The target is an acyl carrier protein from Bacteroidota, a member of the family that carries growing chains during fatty acid synthesis. The site is largely helical and combines a hydrophobic patch with several acidic side chains.

Target sequence: MNNSEKLLNVFSNALGIRKDKVNDQLAYQTFPQWDSISHMVLITELEDAFEIQLNDKDVLQMDTYSNVKSQLQKYNISFD

The binder is a nanobody of 124 residues, starting from this sequence: QVQLVESGGGMVQPGGSLRLSCAASGFTGTVKLLSWVRRAPGKGPEWVSTITVETGTTSYADSVKGRFTISRDNAKNTLYLQMNSLKPEDTALYYCTALVKEPDRGRERRRLYWGQGTQVTVSS

The two are predicted to dock like this:
């Protein structure tokens, strides 16, 4: 499973939405299913799926689907 | 083994009060956030309230502000939710959750733990 598929699966599972609803327009607290609780689930699922430790500073920047991808690249996770 | 055990649910009339408790044990790391989340019949989970363990900072969903108060007793490792002025729409299964940073092979990883819930029913 490539990193892009893995990320789609994480978002779909954490937010409880279909994969085709996951795109660059998805934003924390603007999109109803991405609220405070699903955000906490998302962060834990990201750390599990990619086997990384996200520091608090980087988590604060994870407010859109695009920004999650950008922060994960700091951890050597490519989305080509 | 991590355990979160909720209690204090029950049936009350509109305008009544209940106090929920969550007994927490078995953590191997640092608890960062404690939250109450509720699930009404036929609906998904709805965040209710969070307390930050280090600072004691509290936050609330708009639907419960002014009516609910989250608190904790660090010495007893217990989380509370005081629910006043209860409404029929507060009827739900209430879960305690904990976000914990745990050691994992020389590094730390976040884990989200859930209790099994306590039922609150508000009806005439």
């Amino acid at each position: 499973m490539n990193n892009s598929e893995k990320l789609l699966n994480v978002f779909s599972n954490a937010l409880g939405i279909r994969k085709d609803k996951v795109n660059d327009q998805l934003a924390y607290q603007t999109f109803p299913q991405w609220d405070s609780i699903s955000h906490m689930v998302l962060i834990t699922e990201l750390e599990d799926a990619f086997e990384i430790q996200l520091n608090d500073k980087d988590v604060l920047q994870m407010d859109t689907y695009s920004n999650v991808k950008s922060q994960l690249q700091k951890y050597n996770i490519s989305f080509d | 083994q991590v355990q979160l055990v909720e209690s204090g649910g029950g049936m009350v009339q509109p305008g009544g009060s209940l106090r929920l408790s969550c007994a927490a044990s078995g953590f191997t790391g640092t608890v960062k956030l404690l939250s109450w989340v509720r699930r009404a019949p036929g609906k998904g989970p709805e965040w209710v309230s969070t307390i930050t363990v280090e600072t004691g900072t509290t936050s609330y969903a708009d639907s419960v502000k002014g009516r609910f108060t989250i608190s904790r007793d660090n010495a007893k490792n217990t989380l509370y939710l005081q629910m006043n002025s209860l409404k029929p729409e507060d009827t739900a299964l209430y879960y305690c959750t904990a976000l914990v940073k745990e050691p994992d092979r020389g590094r730390e990883r976040r884990r989200l733990y859930w209790g099994q819930g306590t039922q609150v029913t508000v009806s005439s």

Residues are numbered sequentially along each chain, not by an antibody convention. On the target, Ile37, Met40, Ile43, Leu54 and Val59 offer nonpolar surface, while Glu47, Asp48 and Asp56 offer negative charge. All structures and effects described here are computed predictions that have not been verified by measurement. Each variant is made from, and compared with, the best design so far, called the parent sequence.

What happens on changing arginine 107 to glutamine in the binder's CDR3 loop? The replacement is predicted to be deleterious. It removes a positive charge, but neither design can be placed reliably on the target, so contacts offer no explanation.

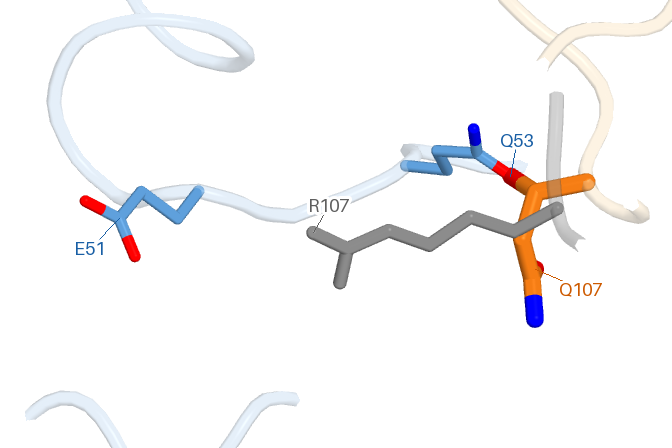
Binder arginine 107 (gray, old) to glutamine (orange, new), with target Glu51 and Gln53 (blue). Dashes in these pictures mark polar contacts in a single prediction; the text goes by what most predictions agree on, which may be fewer bonds.

How does arginine 110 to histidine, also in CDR3, fare? This variant is a poorer predicted binder. Histidine is shorter and mostly uncharged, though the binding geometry remains too uncertain to say why that matters.

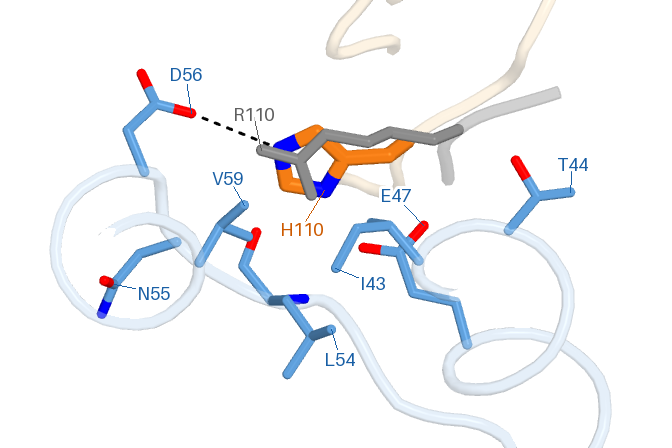
Binder arginine 110 to histidine, with target Ile43, Glu47 and Asp56.

What about arginine 107 to phenylalanine? The calculation disfavors it. An aromatic ring takes the place of the charge, again without a dependable model of the interface.

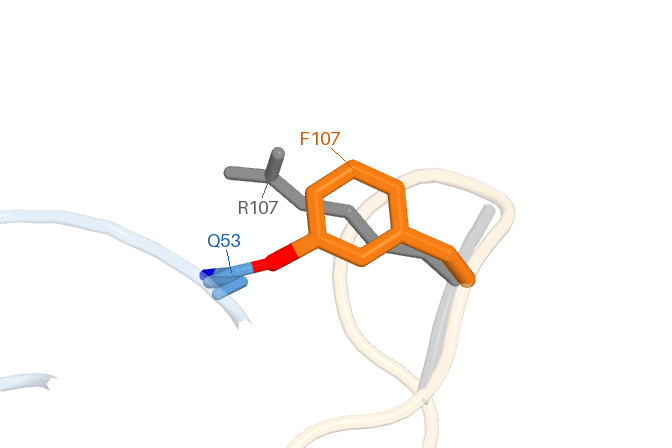
Binder arginine 107 to phenylalanine near target Gln53, with the old binder overlaid on the new pose.

What follows from two CDR3 replacements, leucine 99 to phenylalanine and arginine 107 to lysine? Together they are predicted to stabilize the complex, and this variant becomes the parent sequence. The nanobody now has a credible placement, with its Phe99 against target Met40, Ile43 and Thr44 and its Lys107 just grazing target Gln53. The ring plausibly anchors the loop on the hydrophobic patch, but neither replacement is tested alone.

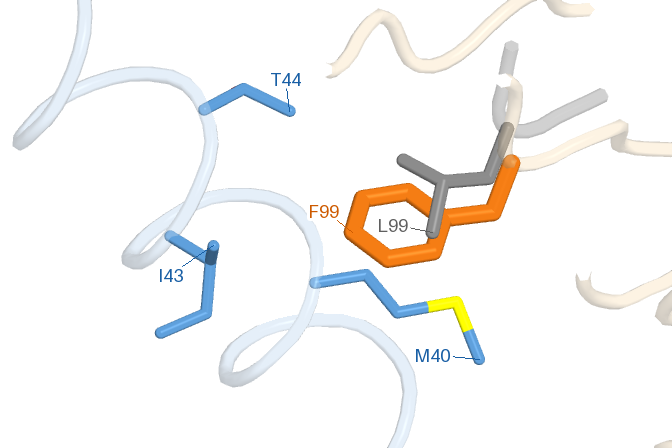
Binder leucine 99 to phenylalanine, with target Met40, Ile43 and Thr44.

What does arginine 110 to tyrosine do? It is predicted to be highly beneficial and is carried forward. The arginine lies against target Ile43, forms salt bridges with Glu47 and Asp56, and hydrogen-bonds to the Leu54 backbone. Tyrosine keeps a backbone hydrogen bond to target Glu47, hydrogen-bonds to Asp56, and nestles among Ile43, Glu47, Leu54 and Val59. A ring with a polar tip seems to suit this partly greasy, partly acidic surface.

Elsewhere, binder Trp47, Thr50 and Thr97 gain contacts with target Asp35, Ser36 and Ile37, respectively. Binder Phe99 leaves target Thr44, and binder Arg111 loses its salt bridge to target Asp48.

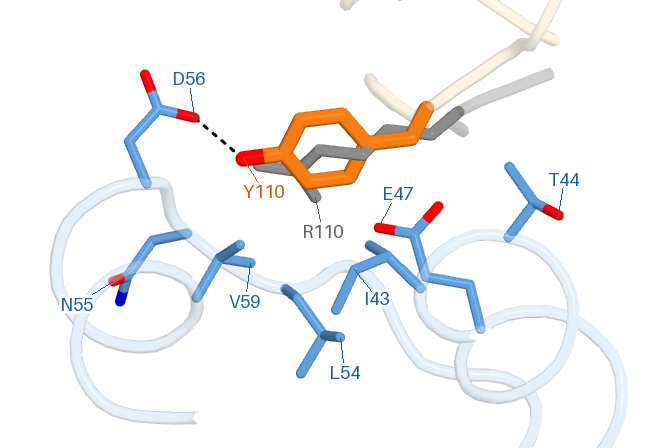
Binder arginine 110 to tyrosine, with target Ile43, Glu47, Leu54, Asp56 and Val59.

What is the effect of arginine 109 to glutamate in CDR3? It is predicted to destabilize the complex severely. The arginine forms a salt bridge with target Asp48, whereas the variant has no reliable placement. Glutamate would put like charges side by side.

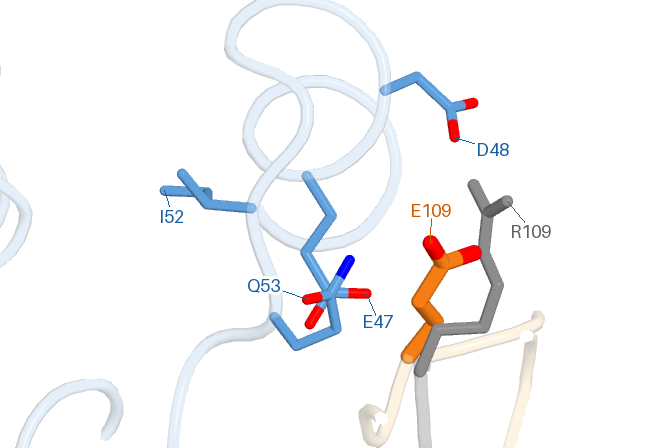
Binder arginine 109 to glutamate, overlaid on the earlier pose, with target Glu47 and Asp48.

And arginine 109 to tyrosine? This is a far poorer predicted binder, with an uncertain orientation. Tyrosine cannot form the salt bridge to target Asp48, suggesting that losing the positive charge is costly even without reversing it.

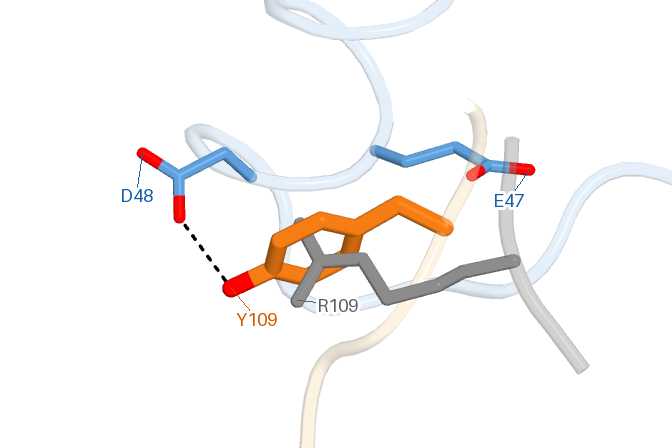
Binder arginine 109 to tyrosine, with target Glu47 and Asp48.

How does threonine 50 to tyrosine in CDR2 combine with arginine 109 to lysine? The pair is inferior by the score. Lysine preserves the bridge to target Asp48 and also rests against Glu47 and Gln53, while tyrosine trades the hydrogen bond to target Ser36 for simple packing. The binder gains contacts through Asp104 and Leu112, but its Trp47 and Thr97 part from target Asp35 and Ile37. Either replacement could be responsible.

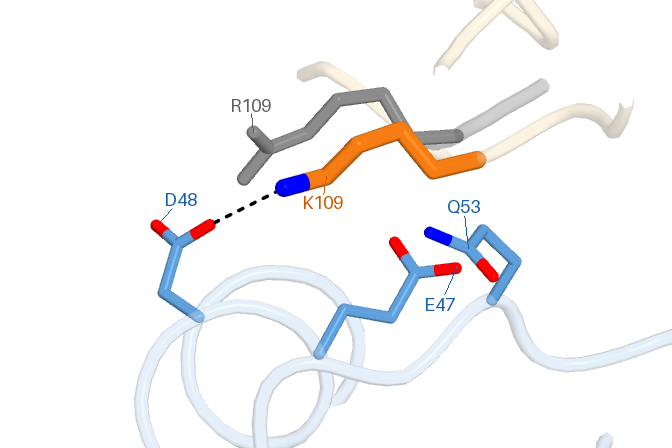
Binder arginine 109 to lysine, with target Glu47, Asp48 and Gln53.

What comes of threonine 50 to leucine with lysine 107 to leucine? The calculation strongly disfavors this variant. Binder Leu107 still meets target Gln53, but Leu50 has no hydroxyl and only brushes target Ser36. The same Trp47 and Thr97 contacts disappear, so this edge of the interface may be loosening.

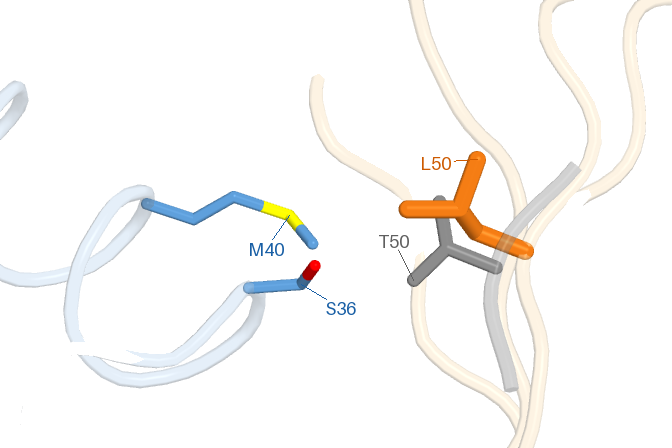
Binder threonine 50 to leucine, with target Ser36 and Met40.

How does tyrosine 110 to glutamine compare? It is predicted to be highly deleterious. Glutamine hydrogen-bonds to target Glu47 but gives up Ile43, Leu54, Asp56 and Val59, and binder Thr50 and Lys101 also lose hydrogen bonds. Polar contacts, including a new one from binder Glu108 to target Gln53, apparently cannot make up for the ring.

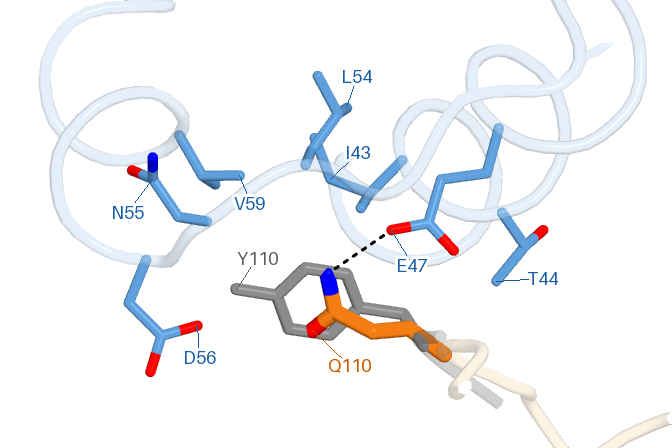
Binder tyrosine 110 to glutamine, with target Ile43, Glu47, Leu54, Asp56 and Val59.

What if leucine 33 to tryptophan in CDR1 accompanies threonine 50 to phenylalanine? The result is far inferior by the score. Tryptophan touches target Met40 as leucine does, while phenylalanine meets target Ser36 without the hydrogen bond. Binder Trp47 and Thr97 again separate from target Asp35 and Ile37, perhaps because the added bulk holds the surfaces apart.

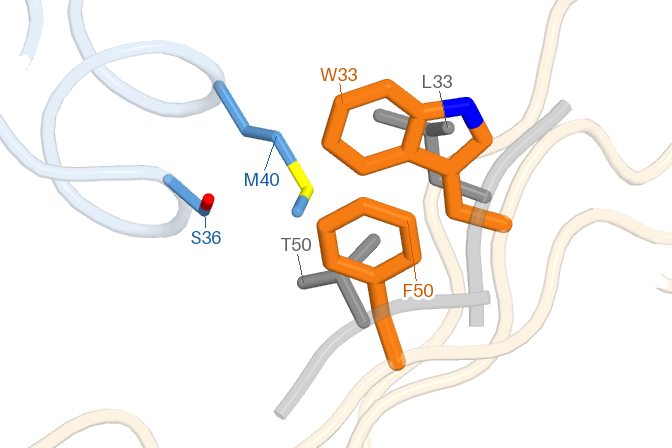
Binder leucine 33 to tryptophan and threonine 50 to phenylalanine, with target Ser36 and Met40.

What does leucine 112 to phenylalanine do in CDR3? It is predicted to destabilize the complex greatly. The ring keeps leucine's contacts with target Ile37 and Met40 and adds Val41, but binder Trp47, Thr50 and Thr97 lose their hold on target Asp35, Ser36 and Ile37. The larger side chain seems to gain locally at the expense of the overall fit.

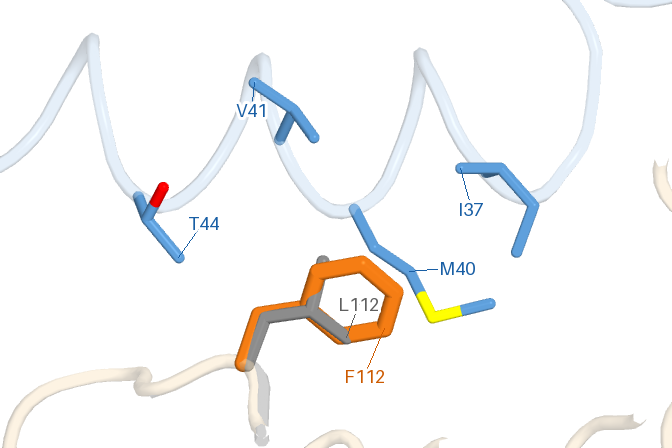
Binder leucine 112 to phenylalanine, with target Ile37, Met40 and Val41.

How does leucine 33 to alanine fare? This variant is a better predicted binder and becomes the parent sequence. Leucine presses against target Met40, which alanine hardly reaches. No new contact accounts for the gain, although relief of crowding is possible.

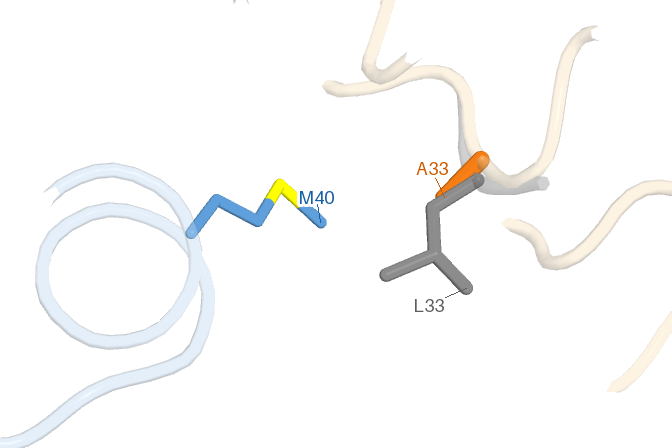
Binder leucine 33 to alanine, with target Met40.

What about phenylalanine 99 to isoleucine with arginine 111 to threonine, both in CDR3? They are strongly disfavored by the calculation. In the parent sequence, Phe99 covers target Met40 and Ile43, while Arg111 only skims target Thr44. The variant cannot be positioned with confidence, and the two effects cannot be separated.

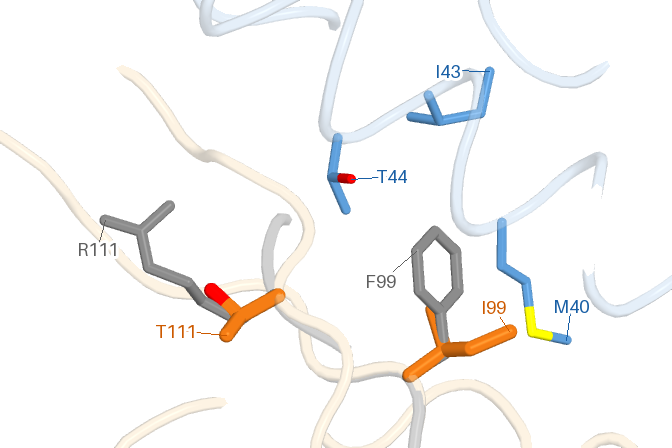
Binder phenylalanine 99 to isoleucine and arginine 111 to threonine, overlaid on the earlier pose, with target Met40, Ile43 and Thr44.

What is the effect of threonine 50 to isoleucine? It is predicted to be very deleterious, leaving no trustworthy pose. Isoleucine is branched like threonine but lacks the hydroxyl, which suggests that the hydrogen bond to target Ser36, a compact shape, or both are important.

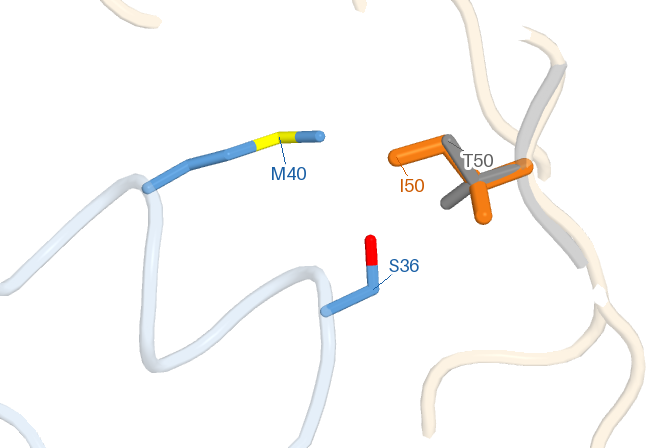
Binder threonine 50 to isoleucine, overlaid on the earlier pose, with target Ser36 and Met40.

How does phenylalanine 99 to valine perform? It gives a much poorer predicted binder whose placement is unresolved. Valine is probably too short to span target Met40 and Ile43 as the ring does.

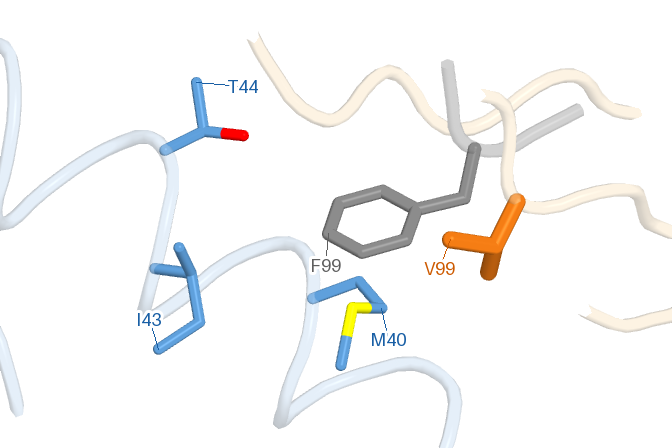
Binder phenylalanine 99 to valine, with target Met40, Ile43 and Thr44.

What follows from lysine 101 to tyrosine in CDR3? The replacement is predicted to destabilize the complex sharply. Lysine forms a salt bridge with target Asp56 and a hydrogen bond to the Leu54 backbone, while the variant has no convincing pose. A flexible, positively charged side chain appears better suited to these partners.

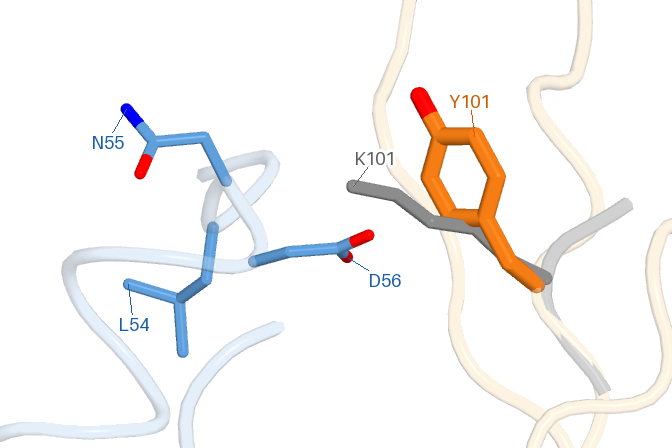
Binder lysine 101 to tyrosine, overlaid on the earlier pose, with target Leu54, Asn55 and Asp56.

What happens with phenylalanine 99 to tyrosine plus arginine 111 to threonine? By the score this variant is far inferior, and its interface is uncertain. A hydroxyl may be unwelcome beside nonpolar target Met40 and Ile43, but losing the arginine's charge near an acidic surface could also contribute.

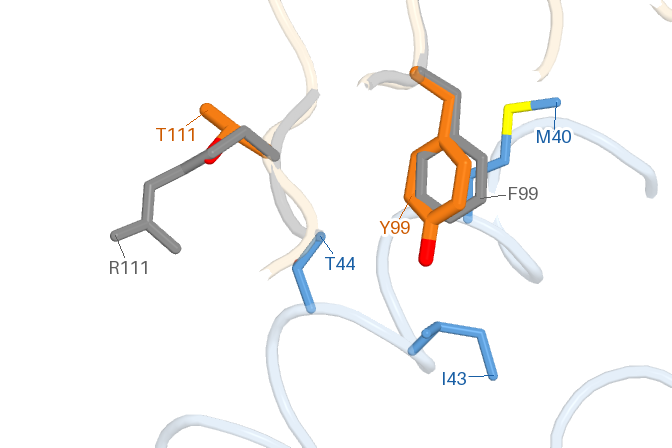
Binder phenylalanine 99 to tyrosine and arginine 111 to threonine, overlaid on the earlier pose, with target Met40, Ile43 and Thr44.

How do glutamate 108 to arginine and tyrosine 110 to arginine act together in CDR3? The calculation disfavors them heavily. Arg108 makes a backbone hydrogen bond to target Gln53, which the glutamate scarcely contacts. Arg110 forms salt bridges with target Glu47 and Asp56 but lacks tyrosine's packing against Leu54 and Val59, and binder Lys101 loses its hydrogen bond. Extra positive charge does not appear to compensate for the lost fit.

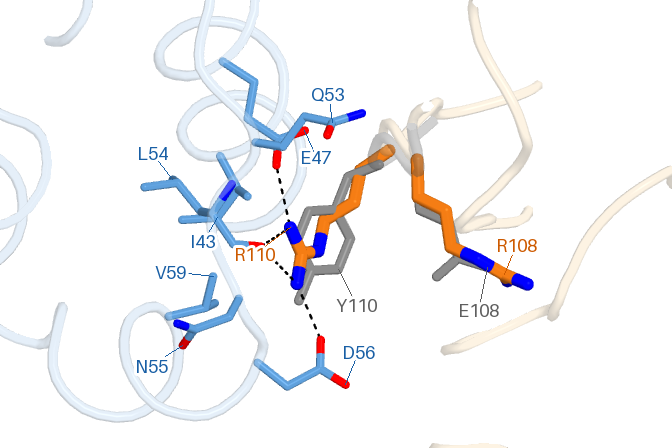
Binder glutamate 108 to arginine and tyrosine 110 to arginine, with target Glu47, Gln53, Leu54 and Asp56.

The best design overall carries leucine 33 to alanine, leucine 99 to phenylalanine, arginine 107 to lysine and arginine 110 to tyrosine. It is a far better predicted binder than the starting nanobody, and its interface is modelled with confidence.

Its sequence is: QVQLVESGGGMVQPGGSLRLSCAASGFTGTVKALSWVRRAPGKGPEWVSTITVETGTTSYADSVKGRFTISRDNAKNTLYLQMNSLKPEDTALYYCTAFVKEPDRGKERYRLYWGQGTQVTVSS

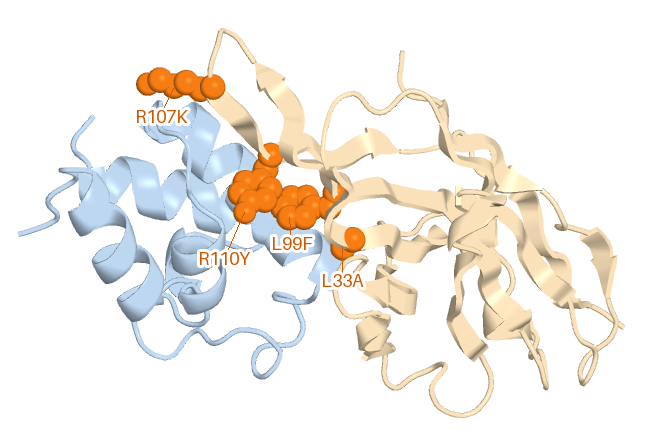
The final complex, with the target pale blue, the binder pale orange and side chains that differ from the start as orange spheres.

For this target, the predictions favor a CDR3 that combines aromatic packing with well-placed positive charges. In the binder, phenylalanine at 99 covers target Met40 and Ile43, and tyrosine at 110 lies among target Ile43, Leu54 and Val59 while hydrogen-bonding to Asp56. Binder Arg109 pairs with target Asp48, Lys32 and Lys101 pair with target Asp56, and Lys107 rests on target Gln53. The binder's Val37, Trp47, Thr97, Leu112 and Trp114 surround target Ile37.

Nearby, the predictions prefer modest side chains on the binder: alanine at 33, threonine at 50 for its hydrogen bond to target Ser36, and leucine over phenylalanine at 112. They argue against larger residues at 50, aliphatic ones at 99, removing the positive charge at 101 or 109, and exchanging the tyrosine at 110 for a flexible polar or charged side chain.